Mutations in a minibinder against a Gp49 family protein

The surface that the binder covers on its target, a Gp49 family protein from the Bacillus cereus group, consists of a helical face, neighbouring strands and a connecting loop. All structures and binding outcomes described here are computed, not measured.

Target sequence: MNKITLDHINAILSDTQFEVDEKHGKLTIVTAMLPNGFTITESAGCVDPINYDKNIGIEICKRKITDKIWYLEGYCLQQKLYEKGDK

Starting binder sequence: MLEIESEEEIEEAREELEELGDNGEFEEALDLMEEVGEVFHEQEDSELRTAIIIVLVDFYEEFIRAIDDEDLKDRLEEIMRNAESPYVIN

Co-folded model of the target and the binder:
């Protein structure tokens, strides 16, 4: 039986290329290139620049990217099982 | 126990969260995560704020997949939204 495991997600993350960019003194942008070439972009920012912290923005973006990878891998597994078993 | 004013206190919170999670005591673990998130809002030191959010994200990733109870999962998501709210998204 197939399922998405934490080890599988961690392997994807380990092979993912991350790039960080900052804009306007209040916005963190993180792009991810997954090992299969698919890309994800997330951002996190503050209304007031005084609340801005690059490292906090990076961590928020990483969480959002990781959640999206879980979602995408779930879809891919479902599609693979559909193609093999049902239609 | 939530006066987090040093890295040592952050590590104490991390150790307690790890123990609660290992024991399957997720309601108590989420109680602690909520308190950590409230300290995050009150903390002005950038280095401590970063360390606190890292703890929250680490245990979110572990707990969101370990919890079977949908109400507890919803509560965990709310804890994270509340913690991240000053860092507002476009």
């Amino acid at each position: 039986m197939n399922k998405i495991t934490l080890d599988h997600i961690n392997a994807i993350l380990s092979d993912t290329q991350f790039e960080v960019d900052e804009k306007h003194g209040k916005l963190t942008i993180v792009t991810a290139m997954l090992p299969n070439g698919f890309t994800i972009t997330e951002s996190a920012g503050c209304v007031d620049p005084i609340n801005y912290d690059k490292n906090i923005g990076i961590e928020i973006c990483k969480r959002k990217i990781t959640d999206k990878i879980w979602y995408l891998e779930g879809y891919c597994l479902q599609q693979k099982l559909y193609e093999k078993g049902d239609k | 126990m939530l006066e987090i004013e040093s890295e040592e206190e952050i590590e104490e919170a991390r150790e307690e969260l790890e123990e609660l999670g290992d024991n399957g005591e997720f309601e108590e673990a989420l109680d602690l995560m909520e308190e950590v998130g409230e300290v995050f809002h009150e903390q002005e030191d950038s280095e401590l704020r970063t360390a606190i959010i890292i703890v929250l994200v680490d245990f979110y990733e572990e707990f969101i997949r370990a919890i079977d109870d949908e109400d507890l999962k919803d509560r965990l998501e709310e804890i994270m939204r509340n913690a991240e709210s000053p860092y507002v998204i476009n």

The 90-residue starting design, which has no reliably predicted binding mode, is the first reference. Each variant is built on the current reference and compared with it. Mutations always refer to the binder.

The variant p.Val57Met/p.Glu61Ala ranks worse. Both positions lie in the binder's third helix, and because neither design docks convincingly, no contacts explain the difference.

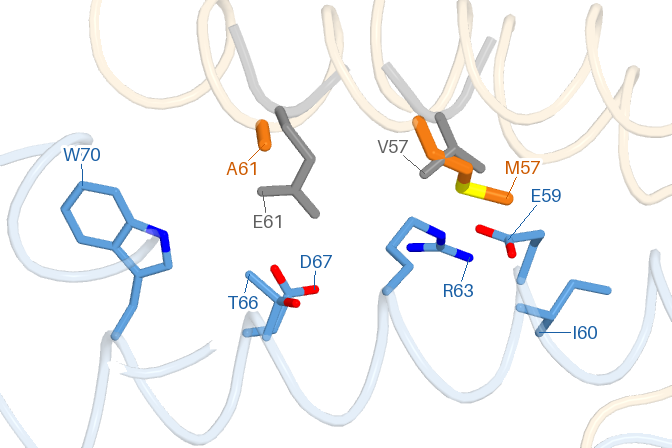
Close-up of p.Val57Met/p.Glu61Ala with target Glu59, Ile60, Arg63, Thr66, Asp67 and Trp70, showing old side chains in gray, new ones in orange and target residues in blue. Only one of the repeated predictions is pictured each time, with dashes for its possible hydrogen bonds; some don't hold up in repeat predictions, and the text doesn't count them.

With p.Glu61Gln/p.Glu62Met, the design ranks better and becomes the reference. A credible complex appears, in which Gln61 rests against target Thr66 and hydrogen-bonds to Asp67, while Met62 only grazes target Leu6. Replacing an acid with a neutral amide plausibly relieves repulsion from Asp67, although the two mutations are not tested separately.

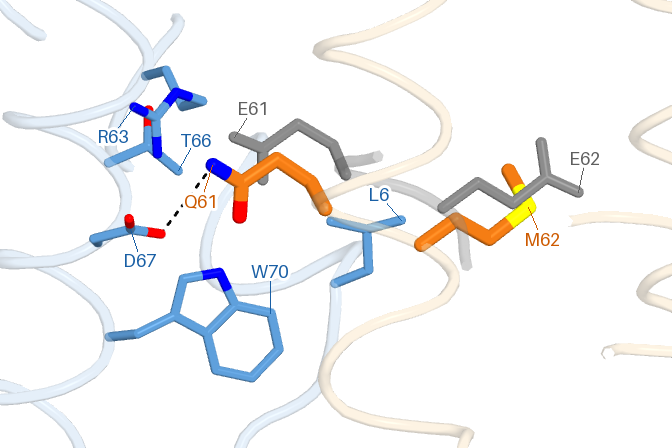
Close-up of p.Glu61Gln/p.Glu62Met with target Leu6, Arg63, Thr66, Asp67 and Trp70.

The pair p.Glu84Pro/p.Tyr87Lys ranks far worse, and the binder's placement becomes uncertain. In the reference, Glu84 of the fourth helix meets target Ile60 and forms a salt bridge with Arg63. Tyr87, in the terminal loop, nestles among target Ala44, Gly45, Cys46, Ile56, Gly57 and Ile60 and hydrogen-bonds to the Asp53 backbone. Proline lacks the charge and lysine the ring, and either loss could be responsible.

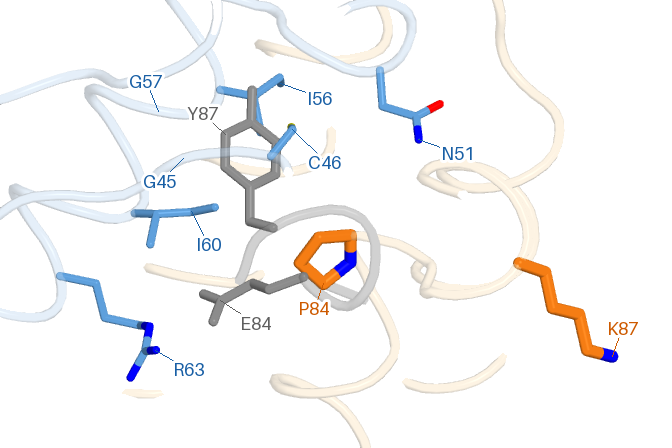
Close-up of p.Glu84Pro/p.Tyr87Lys laid onto the earlier design's pose, with target Gly45, Cys46, Asn51, Ile56, Gly57, Ile60 and Arg63.

For p.Arg65Tyr/p.Asn90Phe, the ranking is about the same, so the reference stays. Tyr65, in the third helix, still lies against target Trp70 but exchanges a salt bridge with Asp67 for a hydrogen bond. Terminal Phe90 gives up a hydrogen bond to target Ser43 and instead packs against Leu27 and Ser43. Further contacts appear along the third helix without a net benefit.

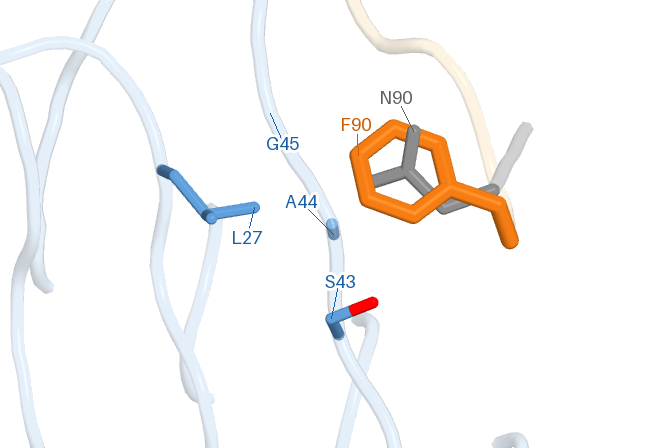
Close-up of p.Asn90Phe with target Leu27, Ser43, Ala44 and Gly45.

Introducing p.Ser46Ile/p.Ile54Val gives a design that ranks worse and has no dependable docking. Within the third helix, isoleucine cannot make Ser46's hydrogen bond to target Asp53, and valine shortens a side chain that lay against target Glu59. Their separate effects are unresolved.

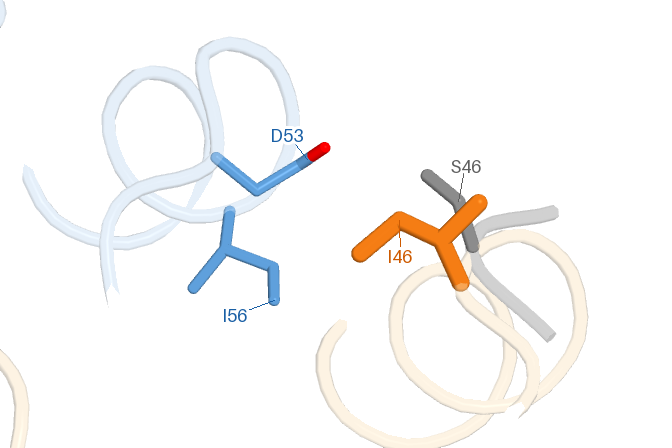
Close-up of p.Ser46Ile with target Asp53 and Ile56.

The variant p.Phe40Tyr/p.Ser46Arg ranks worse, again without a well-defined complex. Phe40, in the second helix, had touched target Ile56, and an added hydroxyl may suit that nonpolar partner poorly. Arginine also replaces the small serine beside target Asp53, so the cause is ambiguous.

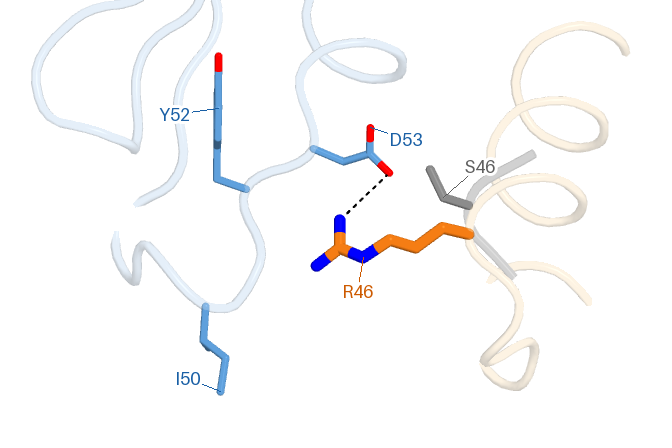
Close-up of p.Ser46Arg with target Ile50, Tyr52 and Asp53.

Combining p.Thr50Ile/p.Arg65Val also ranks worse. Ile50, in the third helix, keeps the contact with target Asn55 and adds Ile56. Val65 retains target Trp70 but loses the Asp67 salt bridge. Valine's low helix propensity or small surface could outweigh the added packing.

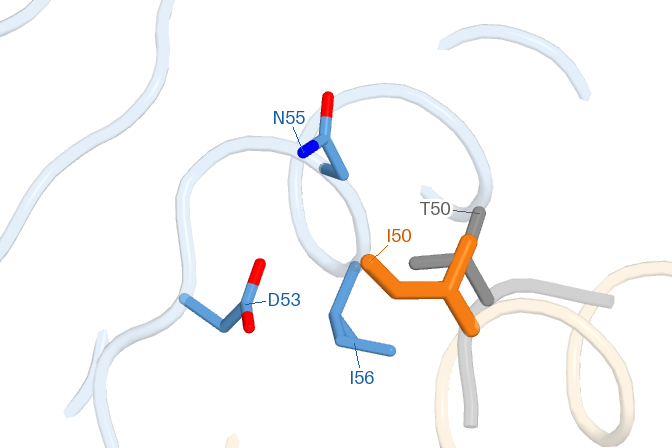
Close-up of p.Thr50Ile with target Asp53, Asn55 and Ile56.

After p.Gln61Tyr/p.Pro86Trp, the design ranks far worse and its binding mode is no longer clear. Large rings replace both the glutamine that bonded to target Asp67 and the loop proline that touched target Asn51. Crowding at either site is a possible cause.

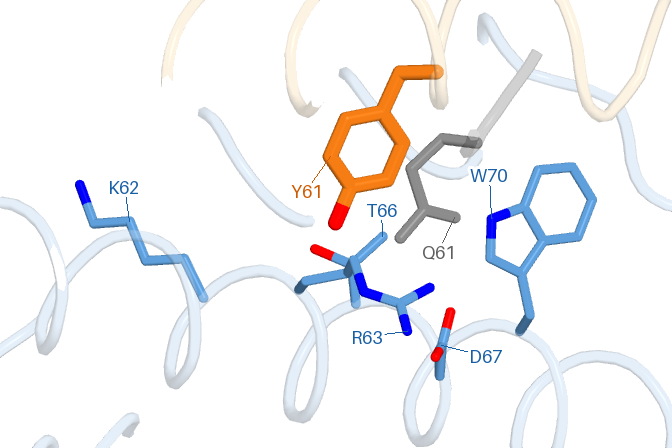
Close-up of p.Gln61Tyr with target Lys62, Arg63, Thr66, Asp67 and Trp70.

On its own, p.Tyr60Phe ranks worse. The ring, in the third helix, remains against target Arg63, but the hydrogen bond to Asp67 disappears with the hydroxyl. A new bond from binder Gln61 to the target Arg63 backbone does not compensate, suggesting that the hydroxyl is useful.

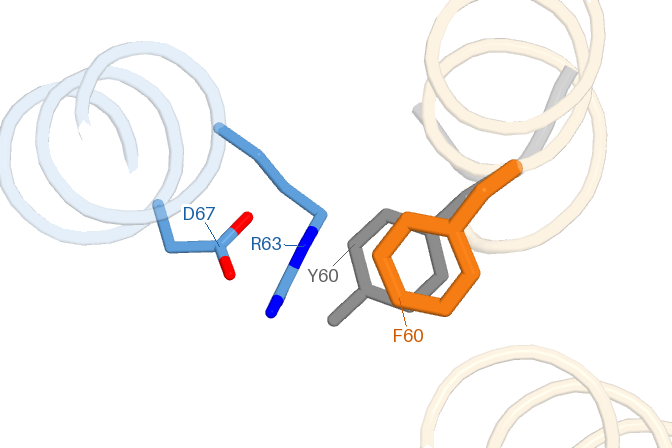
Close-up of p.Tyr60Phe with target Arg63 and Asp67.

The variant p.Arg65His/p.Pro86Leu ranks far better and is carried forward. His65 stays against target Trp70 without the Asp67 salt bridge, which is evidently dispensable in this combination. Leu86 meets target Asn51 as proline did. A compact ring beside tryptophan or a freer loop backbone might help, but the contacts alone do not explain so large a gain.

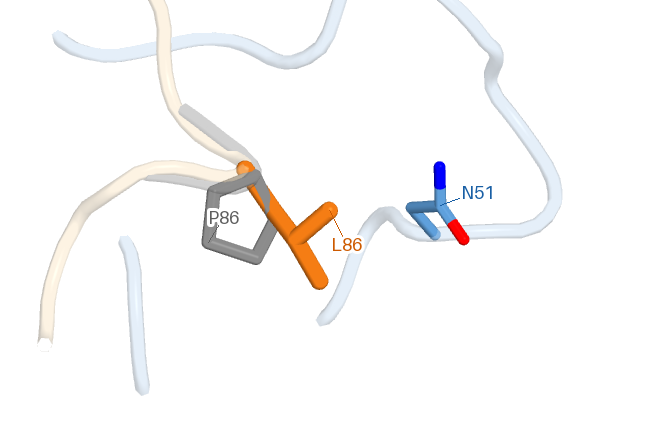
Close-up of p.Pro86Leu with target Asn51.

With p.Ser46Lys/p.Thr50Val, the design ranks better and takes over as the reference. Lys46 only brushes target Asp53, so serine's hydrogen bond is not essential. Val50 swaps threonine's hydroxyl for a methyl group and reaches target Ile56 as well as Asn55. This nonpolar contact may help, although Ile50 made it too in a variant that ranked worse.

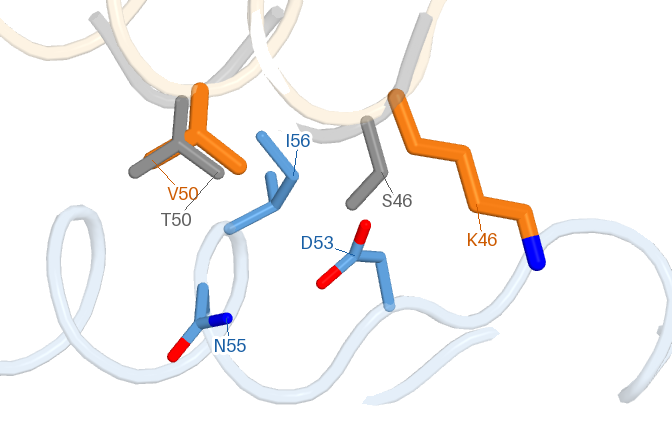
Close-up of p.Ser46Lys/p.Thr50Val with target Asp53, Asn55 and Ile56.

The pair p.Phe40Met/p.Val50Tyr ranks far worse. Met40 nearly loses the contact that phenylalanine made with target Ile56, while Tyr50 extends beyond Asn55 and Ile56 to Glu59. Binder Arg49 and Met80 also gain contacts. Weaker packing at position 40 or excess bulk at position 50 may outweigh these additions.

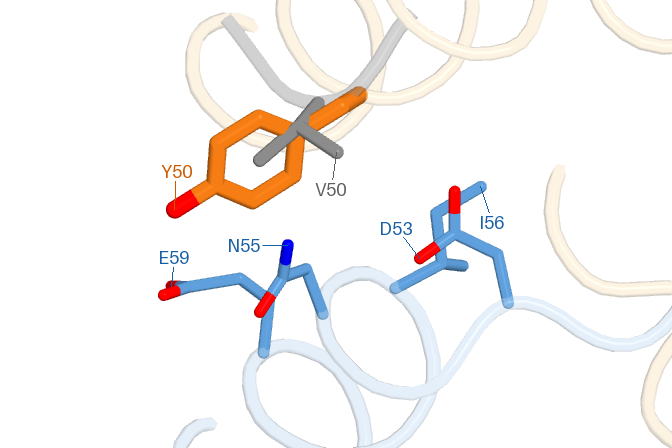
Close-up of p.Val50Tyr with target Asp53, Asn55, Ile56 and Glu59.

The single mutation p.Ile53Phe leaves the ranking essentially unchanged and is not kept. In the third helix, phenylalanine preserves isoleucine's contacts with target Ile56 and Glu59 and adds Ile60. The site appears to accommodate a larger hydrophobic group without rewarding it.

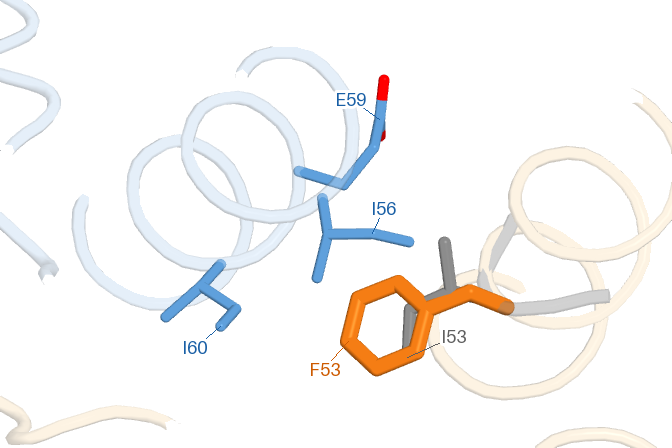
Close-up of p.Ile53Phe with target Ile56, Glu59 and Ile60.

The variant p.Gln61Trp/p.Glu84Gln ranks far worse, with no trustworthy placement of the binder. Tryptophan brings bulk to the position beside target Thr66, and Gln84 cannot form the salt bridge with target Arg63. Each echoes an earlier unfavorable pair, but neither is isolated.

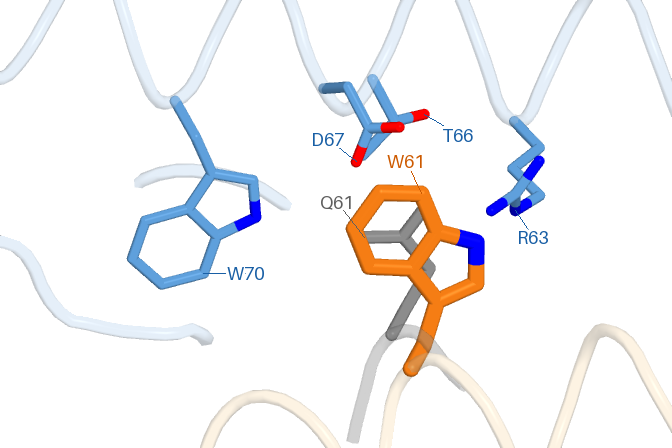
Close-up of p.Gln61Trp with target Arg63, Thr66, Asp67 and Trp70.

Alone, p.Arg49Lys ranks better and is retained. Arginine at this third-helix position hardly reached target Ile56, whereas lysine lies against it, presumably through its aliphatic stem. Binder Gln61 also gains a hydrogen bond to target Trp70, and binder Asn90 one to target Lys64, so the benefit may partly reflect a resettling of the interface.

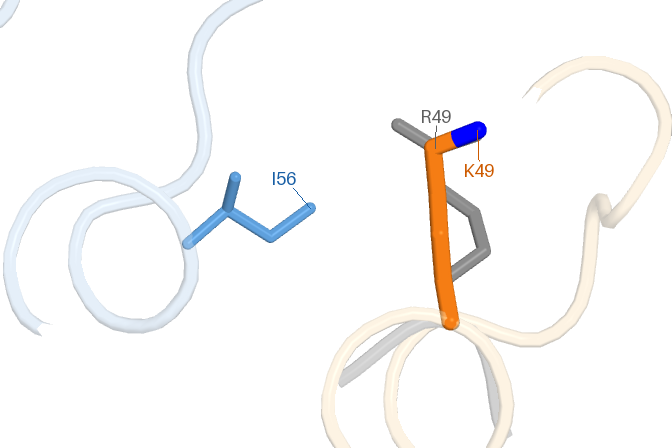
Close-up of p.Arg49Lys with target Ile56.

The combination p.Leu86Ile/p.Asn90Tyr ranks far worse. Ile86 still meets target Asn51. Tyr90 lies against target Leu27, Ser43 and Ala44 and makes backbone hydrogen bonds with Ser43 and Lys64. However, binder Ile89 shifts toward target Ile60 and Lys64, losing its packing and backbone bond with Gly45. This disrupted strand pairing may be the cost, although either mutation could cause it, and Phe90 was tolerated in an earlier pair.

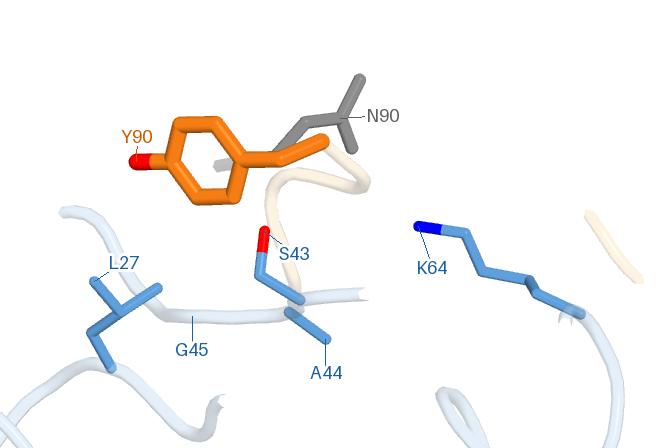
Close-up of p.Asn90Tyr with target Leu27, Ser43, Ala44, Gly45 and Lys64.

The best design overall carries p.Ser46Lys/p.Arg49Lys/p.Thr50Val/p.Glu61Gln/p.Glu62Met/p.Arg65His/p.Pro86Leu. It ranks far better than the start, and its interface is predicted with confidence.

Final binder sequence: MLEIESEEEIEEAREELEELGDNGEFEEALDLMEEVGEVFHEQEDKELKVAIIIVLVDFYQMFIHAIDDEDLKDRLEEIMRNAESLYVIN

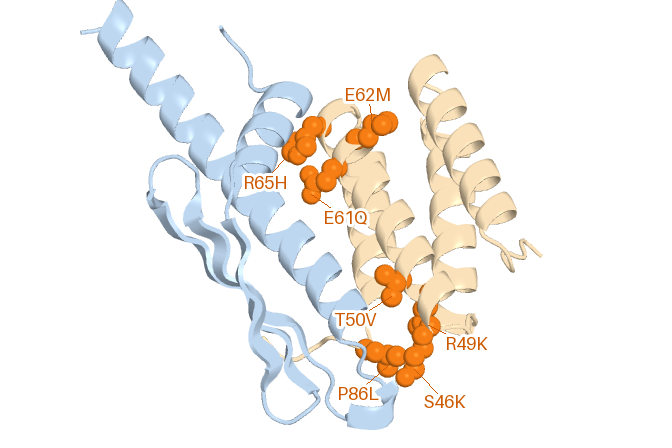
The whole final complex, with the target in pale blue, the binder in pale orange and side chains that differ from the start as orange spheres.

The predictions favor a binder that engages both the target's helical face and its strand edge. Around target Asn55, Ile56 and Glu59, they favor nonpolar packing from binder Phe40, Val50, Ile53, Ile54 and the stem of Lys49. Farther along, target Arg63 is met by binder Val57, Tyr60 and acidic Glu84. Target Asp67 and Trp70 suit neutral side chains that can hydrogen-bond or present a ring, namely binder Tyr60, Gln61 and His65. In the binder's tail, Leu86 touches target Asn51, aromatic Tyr87 sits between strand and helix, Val88 and Ile89 pair through their backbones with target Gly45, and Asn90 bonds to target Lys64.

The predictions argue against removing the binder's Tyr60 hydroxyl. Less certainly, because the evidence comes from paired mutations, they disfavor large rings at binder positions 50, 61 and 86, an acid at 61, replacing Phe40, Glu84 or Tyr87, and pulling the tail away from target Gly45. Additional contacts alone do not ensure a better ranking.